Swapping residues in an antibody against a CSMD1 Sushi domain

The target is a Sushi domain of human CUB and sushi domain-containing protein 1 (CSMD1): VACPSIEAQLSEHVIWRLVSGSLNEYGAQVLLSCSPGYYLEGWRLLRCQANGTWNIGDERPSCRV

The starting antibody Fv, with its heavy chain (HC) and light chain (LC) each numbered sequentially: VH: QITLKESGPTLVKPTQTLTLTCTVSGFSLTSYDVNWIRQPPGKALEWLGVIWEDDNKYYNAAFMSRLTITKDNSKNQVVLTMNNMDPVDTATYYCAREDISSGEIKIDYWGQGTLVTVSS VL: DIQMTQSPSSLSASVGDRVTITCKASQDVQGYLAWYQQKPGKAPKLLIYDISDRFTGVPDRFSGSGYGTDFTFTISSLQPEDIATYFCQQQGRTRYTFGQGTKLEIK

Computed backbone of the complex, before any changes:
């Protein structure tokens, strides 16, 4: 099972880092942060789920000043 | 050796502001999150909030209007401030480390806790 | 916020018994579910994270299982030192919540 590219899922200024698994495969986990000067709002630990989606859900990550 | 220790007043009068300091050792506040959790005597644990390594903060909705968490990375201190204390806020207050670095969420080390009594 | 309902609120069991405690979440917790042990007068200790993974040093008689909203914590063979209150905690949203706890006593 593969998930869409994580970069396509994220808004401006969001930085991601792979912390577990293989990128865009089931079970992959990425940790989000923001460019300097921005603060992350929303969920920061994304996981590629068995259904082929990232667990972004109702707390969509974004970076704000 | 990883440790956290809560300090501050043990008796607070109603309407006063509580300030508690969590002093940490054995890890850097720039790499780990710190949670505050409380437990009224004989009752369940109640999550109050968290401050992340990057200084982001999230609070339990029931306390957002009167709760502030701050930190000083260089002093290894995390500070909880709670305004307008009420006798129902009597509880043991804990700070605890959160490790999220490997993609798992682990609240793995806890302070011993400090009992705060709110009464006239 | 996600509400966590633990059952039972208390139980008694004999040494050697299999003990099962359940937690139900009001919404899917996305696999982020932890269990803690708290002995009287002490801070909680992490036992299980990510539904089923044992934390370092936790004996293998402690286990967790479940998915979605329904979770189970099991002690396969109860020992005298397991007298404690046990809490589940969801971590599937930015704001965490604990269950109300289950007090475990030895007969």
């Amino acid at each position: 099972v593969a998930c869409p590219s994580i970069e396509a899922q994220l808004s401006e200024h969001v930085i991601w880092r792979l912390v577990s698994g293989s990128l865009n495969e089931y079970g992959a986990q990425v940790l989000l942060s923001c460019s300097p000067g921005y603060y992350l709002e929303g969920w920061r630990l994304l996981r590629c789920q068995a259904n082929g989606t990232w667990n972004i859900g109702d707390e969509r990550p974004s970076c704000r000043v | 050796q990883i440790t956290l220790k809560e300090s501050g007043p043990t008796l607070v009068k109603p309407t006063q502001t509580l300030t508690l300091t969590c002093t940490v050792s054995g890890f850097s506040l720039t790499s780990y999150d710190v949670n505050w959790i409380r437990q009224p005597p004989g009752k369940a644990l109640e999550w109050l909030g968290v401050i992340w390594e990057d200084d982001n903060k999230y609070y339990n909705a029931a306390f957002m209007s009167r709760l502030t968490i701050t930190k000083d990375n260089s002093k290894n201190q995390v500070v909880l401030t709670m305004n307008n204390m009420d006798p129902v806020d009597t509880a043991t207050y804990y700070c605890a480390r959160e490790d999220i670095s490997s993609g798992e969420i682990k609240i793995d080390y806890w302070g011993q806790g400090t009992l705060v009594t709110v009464s006239s | 916020d996600i509400q966590m309902t633990q059952s039972p609120s208390s139980l008694s069991a004999s040494v050697g018994d299999r003990v099962t405690i359940t937690c139900k979440a009001s919404q899917d917790v996305q696999g982020y579910l932890a269990w803690y042990q708290q002995k009287p007068g002490k801070a909680p200790k992490l036992l299980i994270y990510d539904i089923s993974d044992r934390f370092t040093g936790v004996p293998d008689r402690f286990s967790g299982s479940g998915y979605g909203t329904d979770f189970t914590f099991t002690i396969s063979s109860l020992q005298p030192e397991d007298i404690a209150t046990y809490f589940c905690q969801q971590q599937g949203r930015t704001r965490y919540t604990f269950g109300q706890g289950t007090k475990l006593e030895i007969k």

Every structure and effect described here rests on a computed prediction, not a measurement.

Round 1 tries HC W52Y/S102F, which is predicted to reduce affinity. HC W52 lies against target L40 and R44, whereas the smaller tyrosine meets target L31 and S33 in a shifted pose. HC D33 trades its salt bridge with target R44 for one with R17. HC F102, like the serine before it, only grazes the target.

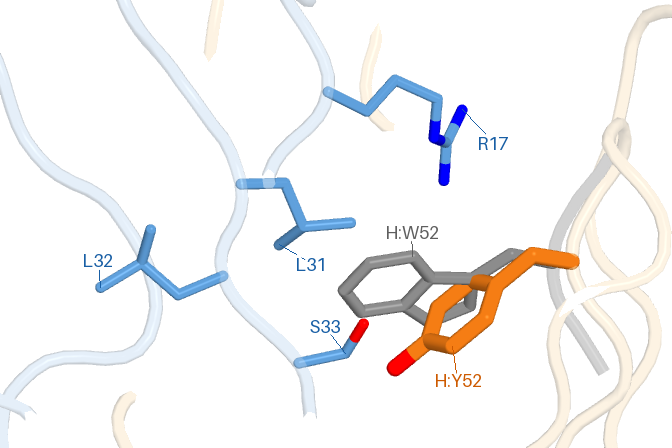
HC W52Y near target R17, L31 and S33, with the old binder overlaid on the new pose, the old side chain gray, the new one orange and target residues blue. The close-ups each come from a single predicted structure, whose polar contacts are dashed; the discussion ignores those that don't recur across predictions.

In round 2, HC W52D/G103Y is modelled as probably worse than the working design, which is still the starting antibody. Aspartate gives up the tryptophan's broad packing surface. HC Y103 gains backbone hydrogen bonds to target Q29 and R47, but the pose moves and HC Y58 loses its bond to the backbone of target L40.

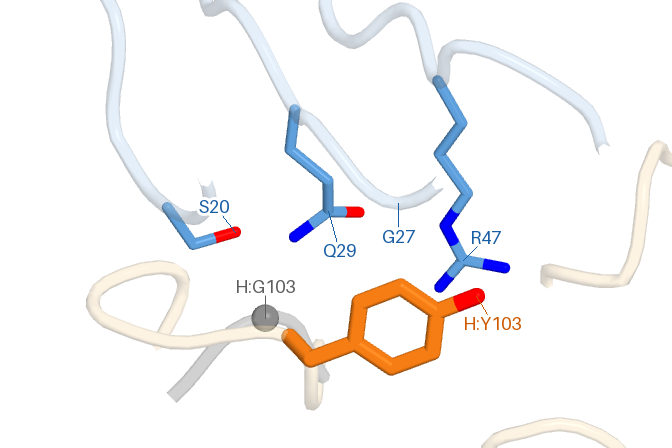
HC G103Y near target S20, G27, Q29 and R47, with the old binder overlaid on the new pose.

Round 3 evaluates HC W52Q with LC Q30N, which is computed to hurt binding. HC Q52 hydrogen-bonds to target R44 but no longer reaches L40, while LC N30 still bonds to target R47 and N55. With those light-chain partners retained, the missing aromatic ring seems the likelier cause.

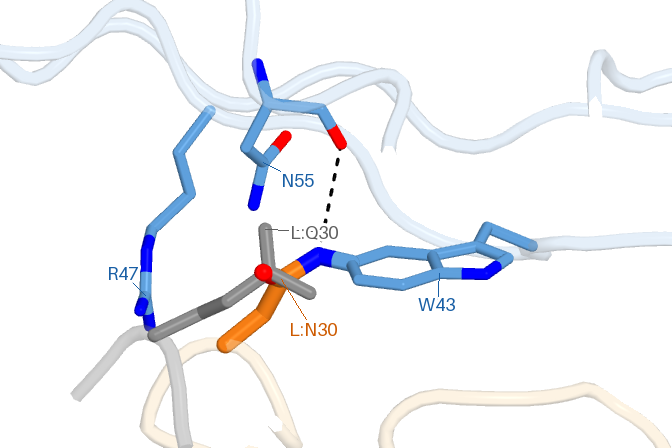
LC Q30N beside target W43, R47 and N55.

If the binder takes on HC E104S with LC T94K in round 4, its engagement is expected to be impaired. HC E104 has little contact to lose. LC K94 exchanges hydrogen bonds with target E59 for a salt bridge with target E41, but the pose shifts, taking HC D33 and HC W52 off target R44. A new charge pair need not improve the whole interface.

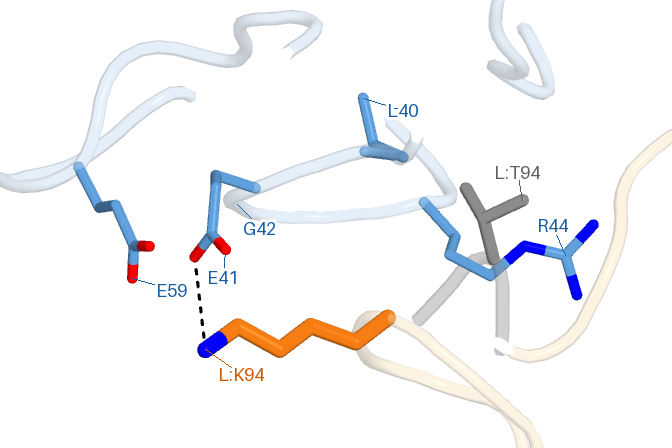
LC T94K near target E41, R44 and E59, with the old binder overlaid on the new pose.

Round 5's HC E53D/D54L/G103H/I105V looks like a large step backward in the prediction. Beforehand, only HC I105 among these makes firm contact, against target L45. No reliable pose emerges afterward, so contacts cannot explain the drop.

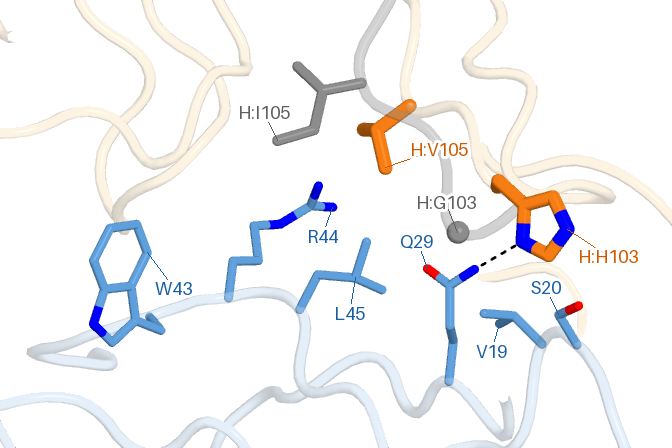
HC G103H/I105V near target V19, Q29, W43 and L45.

In round 6, HC N56G/G103N with LC G92Y/T94N is predicted to make a far poorer binder. The swaps replace hydrogen-bond partners of target L40 and E59 and put side chains on two glycines. Crowding or backbone strain is conceivable, but the complex is too uncertain to tell.

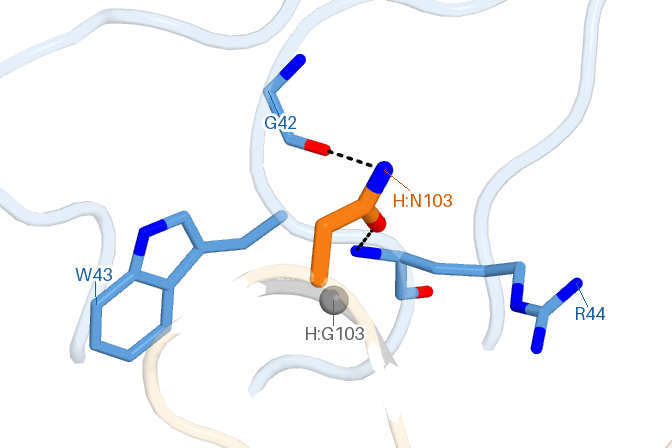
HC G103N with target G42, W43 and R44, the old binder overlaid on the new pose.

Round 7 tries HC D54N/N56E/S102Y/I105L, which is predicted to enhance affinity and becomes the working design. Where HC N56 bonds to the backbone of target L40, the longer glutamate rests on target S33 and bonds to the backbone of C34. HC L105 keeps the hydrophobic contact with target L45, and HC N54 and HC Y102 only brush the surface. Elsewhere, HC Y58 gains target Y39, LC Y32 bonds to target N55, and LC T94 settles against target L40. The benefit may lie in this broader fit, and no single swap can claim it.

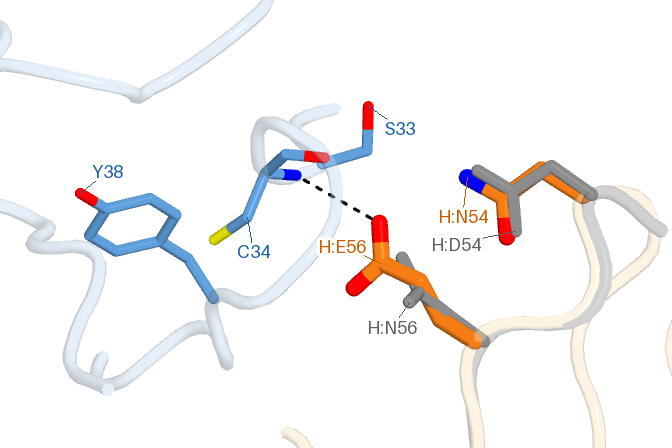
HC D54N/N56E near target S33, C34 and Y38, with the old binder overlaid on the new pose.

In round 8, HC W52H/G103N is modelled as far worse than the new working design. In that design, HC W52 covers target S33, L40 and R44, and the backbone of HC G103 bonds to target R47. Changing both leaves no dependable pose to interpret.

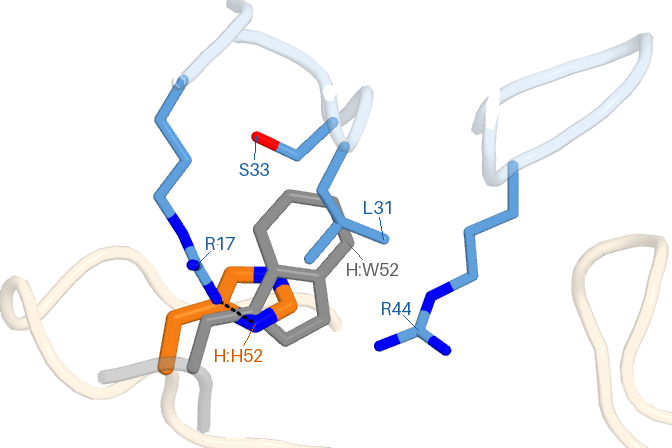
HC W52H near target R17, L31, S33 and R44, with the old binder overlaid on the new pose.

Round 9 evaluates HC W52H with LC G92S, which is computed to hurt binding. Histidine hydrogen-bonds to target R44 but lets go of S33 and L40. LC S92 touches target W43 and loses the glycine's backbone bond to target R44. The drop is milder than in round 8, suggesting that HC G103N carries a cost of its own.

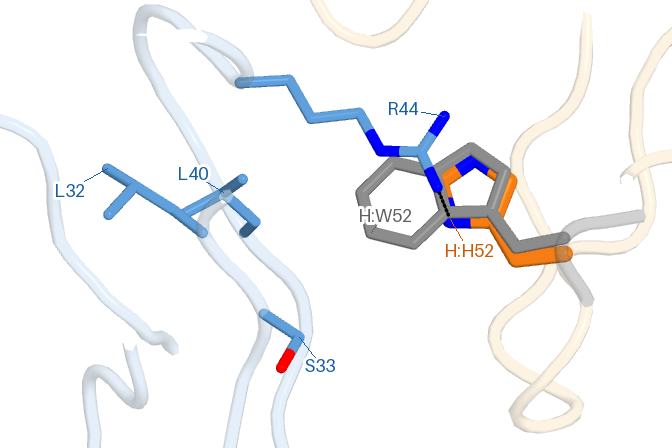
HC W52H beside target L32, S33, L40 and R44.

With HC W52R/G103N in round 10, engagement is expected to be severely impaired. Arginine brings positive charge to a position facing target R44, and asparagine replaces the glycine that bonds to target R47. Repulsion is plausible, though there is no trustworthy pose to confirm it.

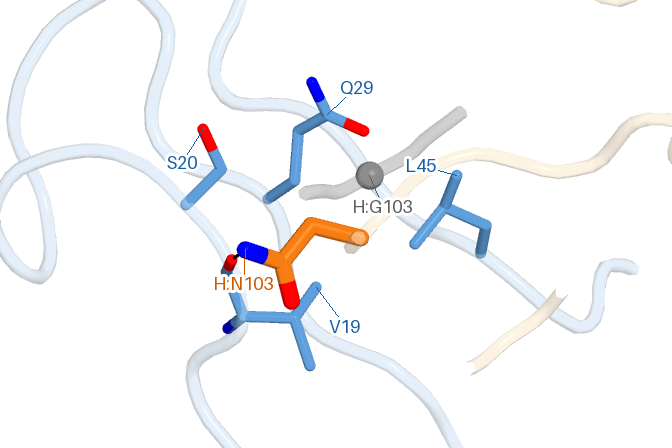
HC G103N near target V19, S20, Q29 and L45.

Round 11's HC W52R/G103N/L105I with LC V29K looks like a large predicted setback. Here HC R52 does sit close to the like charge of target R44, and HC E53 loses its salt bridges to target R17 and R44. HC I105 still meets target L45. New contacts, including HC N103 with target S20 and LC K29 with target W43, apparently do not compensate.

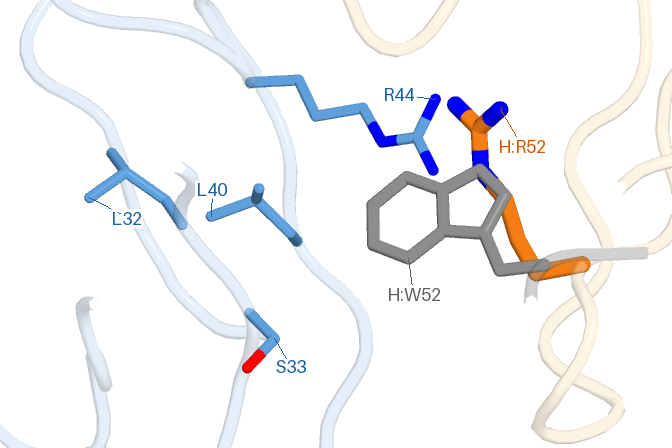
HC W52R beside target L32, S33, L40 and R44.

In round 12, HC W52H/Y102D is predicted to make a far poorer binder. The tryptophan's packing gives way to a hydrogen bond with target R44, while HC D102 gains a backbone bond to target Q29. HC E53 loses its bridge to target R44 and HC E56 its bond to target C34, so the disturbance seems to spread along the CDR-H2 loop.

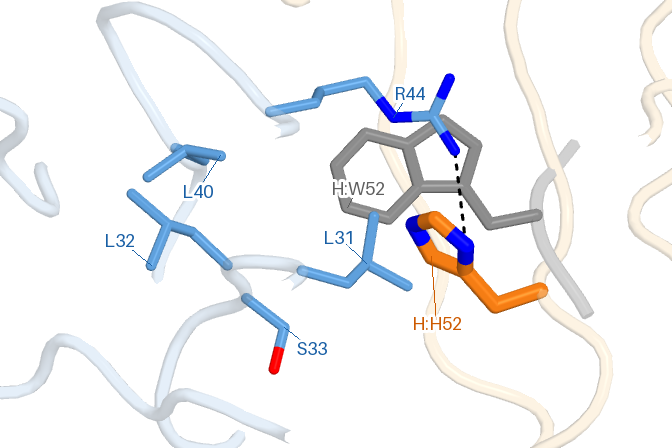
HC W52H among target L31, S33, L40 and R44.

Round 13 tries HC E56N/I100V, which is predicted to be affinity-neutral and is not kept. In a shifted pose, HC N56 meets target I15 instead of S33 and C34, and HC V100 meets target V19 and L31 instead of L31 and R44. HC D33 turns from target R44 to R17, and HC W52 finds target I15 and W16, which may offset the losses.

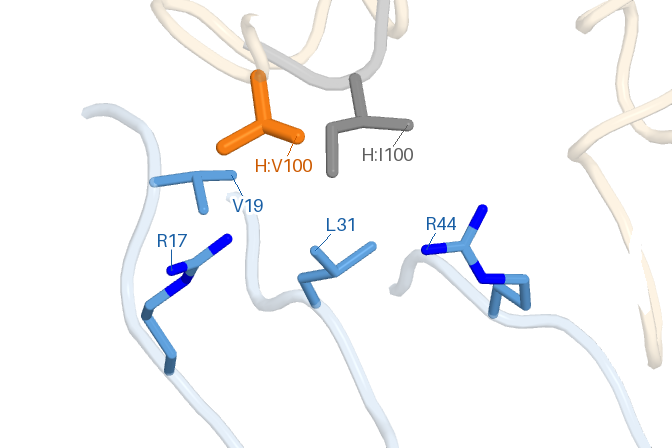
HC I100V among target R17, V19, L31 and R44.

In round 14, HC I100V with LC R95Y is modelled as slightly better than the working design, and both swaps are carried forward. The shorter valine keeps target L31 and releases R44. LC Y95 gives up the arginine's salt bridge to target E41, and HC E53 loses its bridge to target R44. These losses do not explain the small gain.

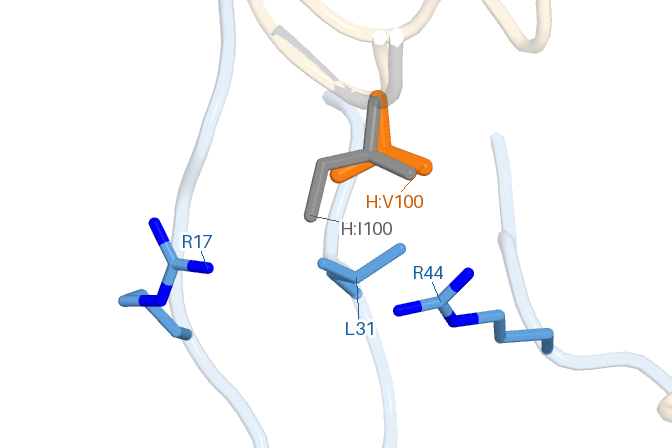
HC I100V beside target R17, L31 and R44.

Round 15 evaluates LC Y32S/T94W, which is computed to neither help nor hurt binding and is set aside. Serine abandons the tyrosine's contacts with target W43, L45, R47 and N55. LC W94 leaves target L40 to lie against Y39 and E41, adding a backbone bond to target G42 as the pose moves. One aromatic patch may be making up for another.

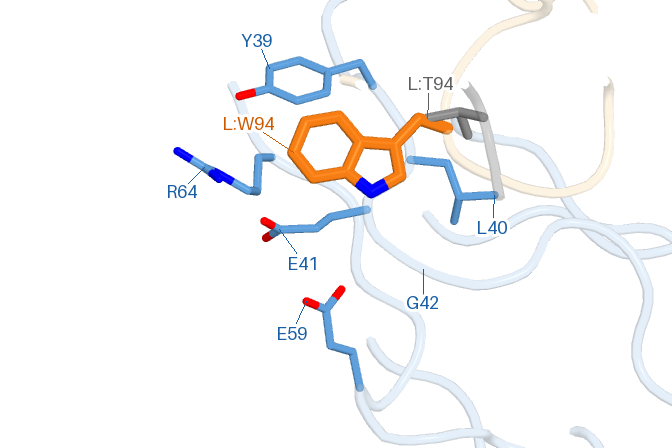
LC T94W near target Y39, L40, E41 and G42.

If the binder takes on HC W52Q/Y58I in round 16, its engagement is expected to be impaired. HC Q52 meets target R17 rather than S33 and R44. HC I58 reaches target S33 but loses Y39 and L40, and it has no hydroxyl to offer the L40 backbone. The altered pose also breaks bonds to target C34 and R47, suggesting that the rings help seat the antibody.

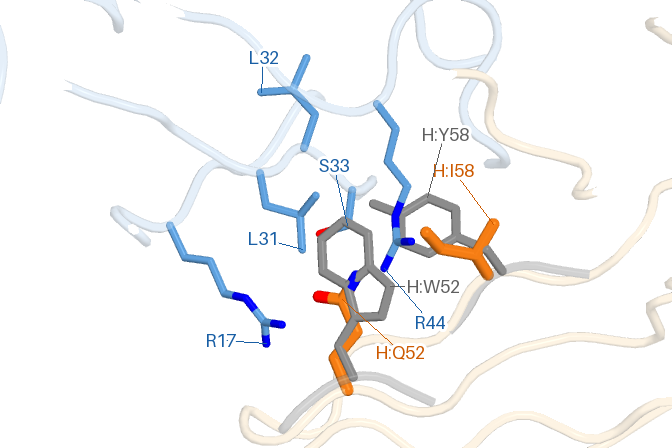
HC W52Q/Y58I near target R17, S33 and R44, with the old binder overlaid on the new pose.

Round 17's LC I51A/Y96A looks like an improvement in the prediction and joins the working design. LC I51 has no steady target contact, LC Y96 only skims target R44, and neither alanine holds a contact. The visible gain is at LC Q30, which now nestles against target N55 and hydrogen-bonds to its side chain and backbone. Trimming bulk may let the light-chain loops settle, an indirect effect that cannot be assigned to either swap.

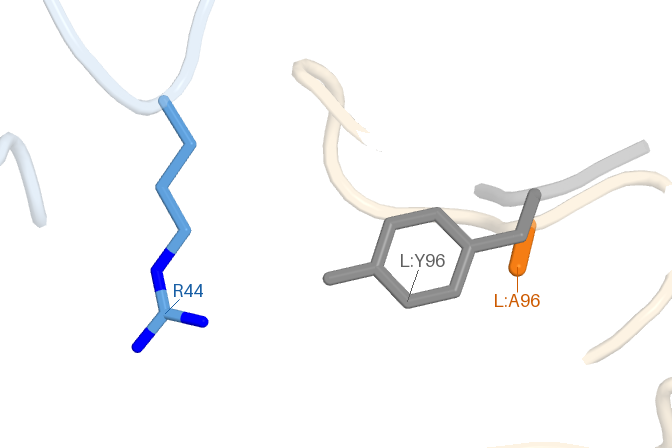
LC Y96A with target R44.

In round 18, HC D33N/W52H/E56D with LC T94L is predicted to make a far poorer binder. Neutral HC N33 cannot keep the salt bridge to target R44, and HC H52 loses the packing against target S33 and R44. The shorter HC D56 no longer bonds to target C34, while LC L94 scarcely reaches target L40. Several supports loosen together, so the blame cannot be divided.

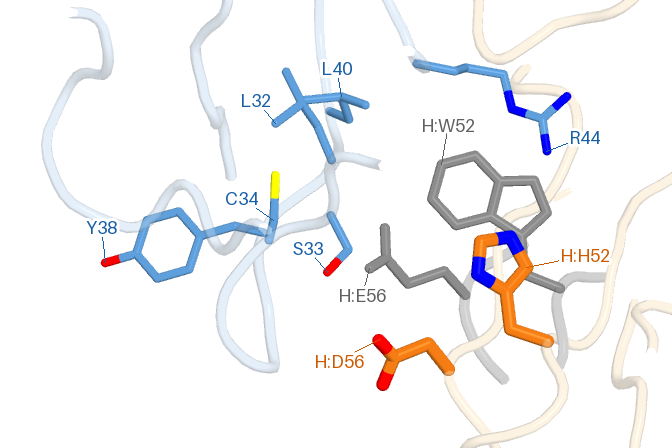
HC W52H/E56D near target S33, C34, L40 and R44.

Round 19 tries LC Q30Y/G92S, which is predicted to be affinity-neutral and is not kept. LC Y30 preserves the packing against target W43 and N55 and the bond to the N55 backbone, but loses the bond to its side chain. LC S92 adds contact with target W43, this time retaining the backbone bond to target R44. HC E98 gains a salt bridge to target R44, with no evident net benefit.

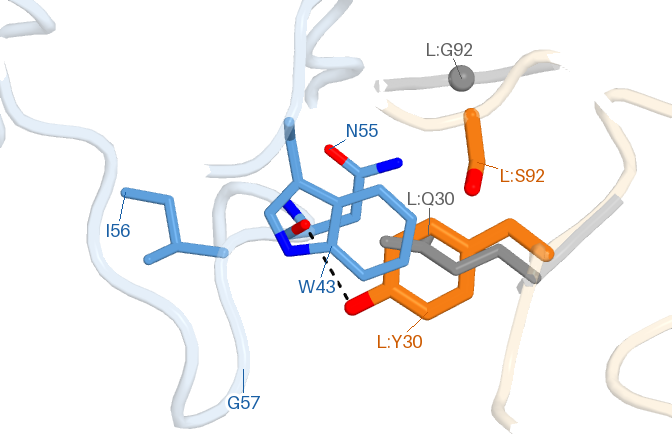
LC Q30Y/G92S beside target W43, N55, I56 and G57.

The best design overall carries HC D54N/N56E/I100V/S102Y/I105L and LC I51A/R95Y/Y96A. Its interface is confidently modelled, and it is predicted to bind far better than the start.

Its sequence is: VH: QITLKESGPTLVKPTQTLTLTCTVSGFSLTSYDVNWIRQPPGKALEWLGVIWENDEKYYNAAFMSRLTITKDNSKNQVVLTMNNMDPVDTATYYCAREDVSYGELKIDYWGQGTLVTVSS VL: DIQMTQSPSSLSASVGDRVTITCKASQDVQGYLAWYQQKPGKAPKLLIYDASDRFTGVPDRFSGSGYGTDFTFTISSLQPEDIATYFCQQQGRTYATFGQGTKLEIK

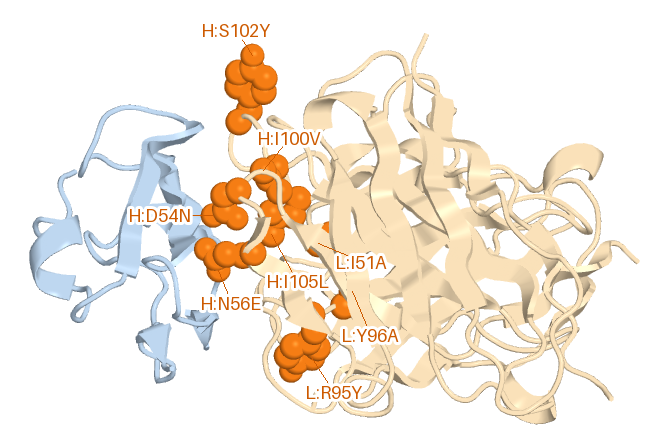
The whole final complex, with the target pale blue, the binder pale orange and side chains that differ from the start as orange spheres.

Against this target, the predictions favor acidic side chains facing its arginines: HC D33 at target R44, HC E53 at target R17 and LC D50 at target R47. They favor aromatic rings alongside, with HC W52 on target S33 and R44, HC Y58 on target Y39, and LC Y32 on target W43, L45 and R47. Aliphatic HC V100 and HC L105 suit target L31 and L45, while LC T94 rests on target L40 and LC R93 pairs with target E59. Hydrogen bonds complete the fit, from HC E56 to target C34, from LC Q30 to target N55, and from the backbones of HC G103 and LC G92 to target R47 and R44. Small residues at LC 51 and 96 are favored as a pair, despite making no steady contact.

The predictions argue most consistently against replacing HC W52 or HC G103. Every variant that does so fares worse or probably worse, although each carries other swaps too. They also discourage positive charge beside target R44, and changes that slide HC D33 over to target R17 at best break even.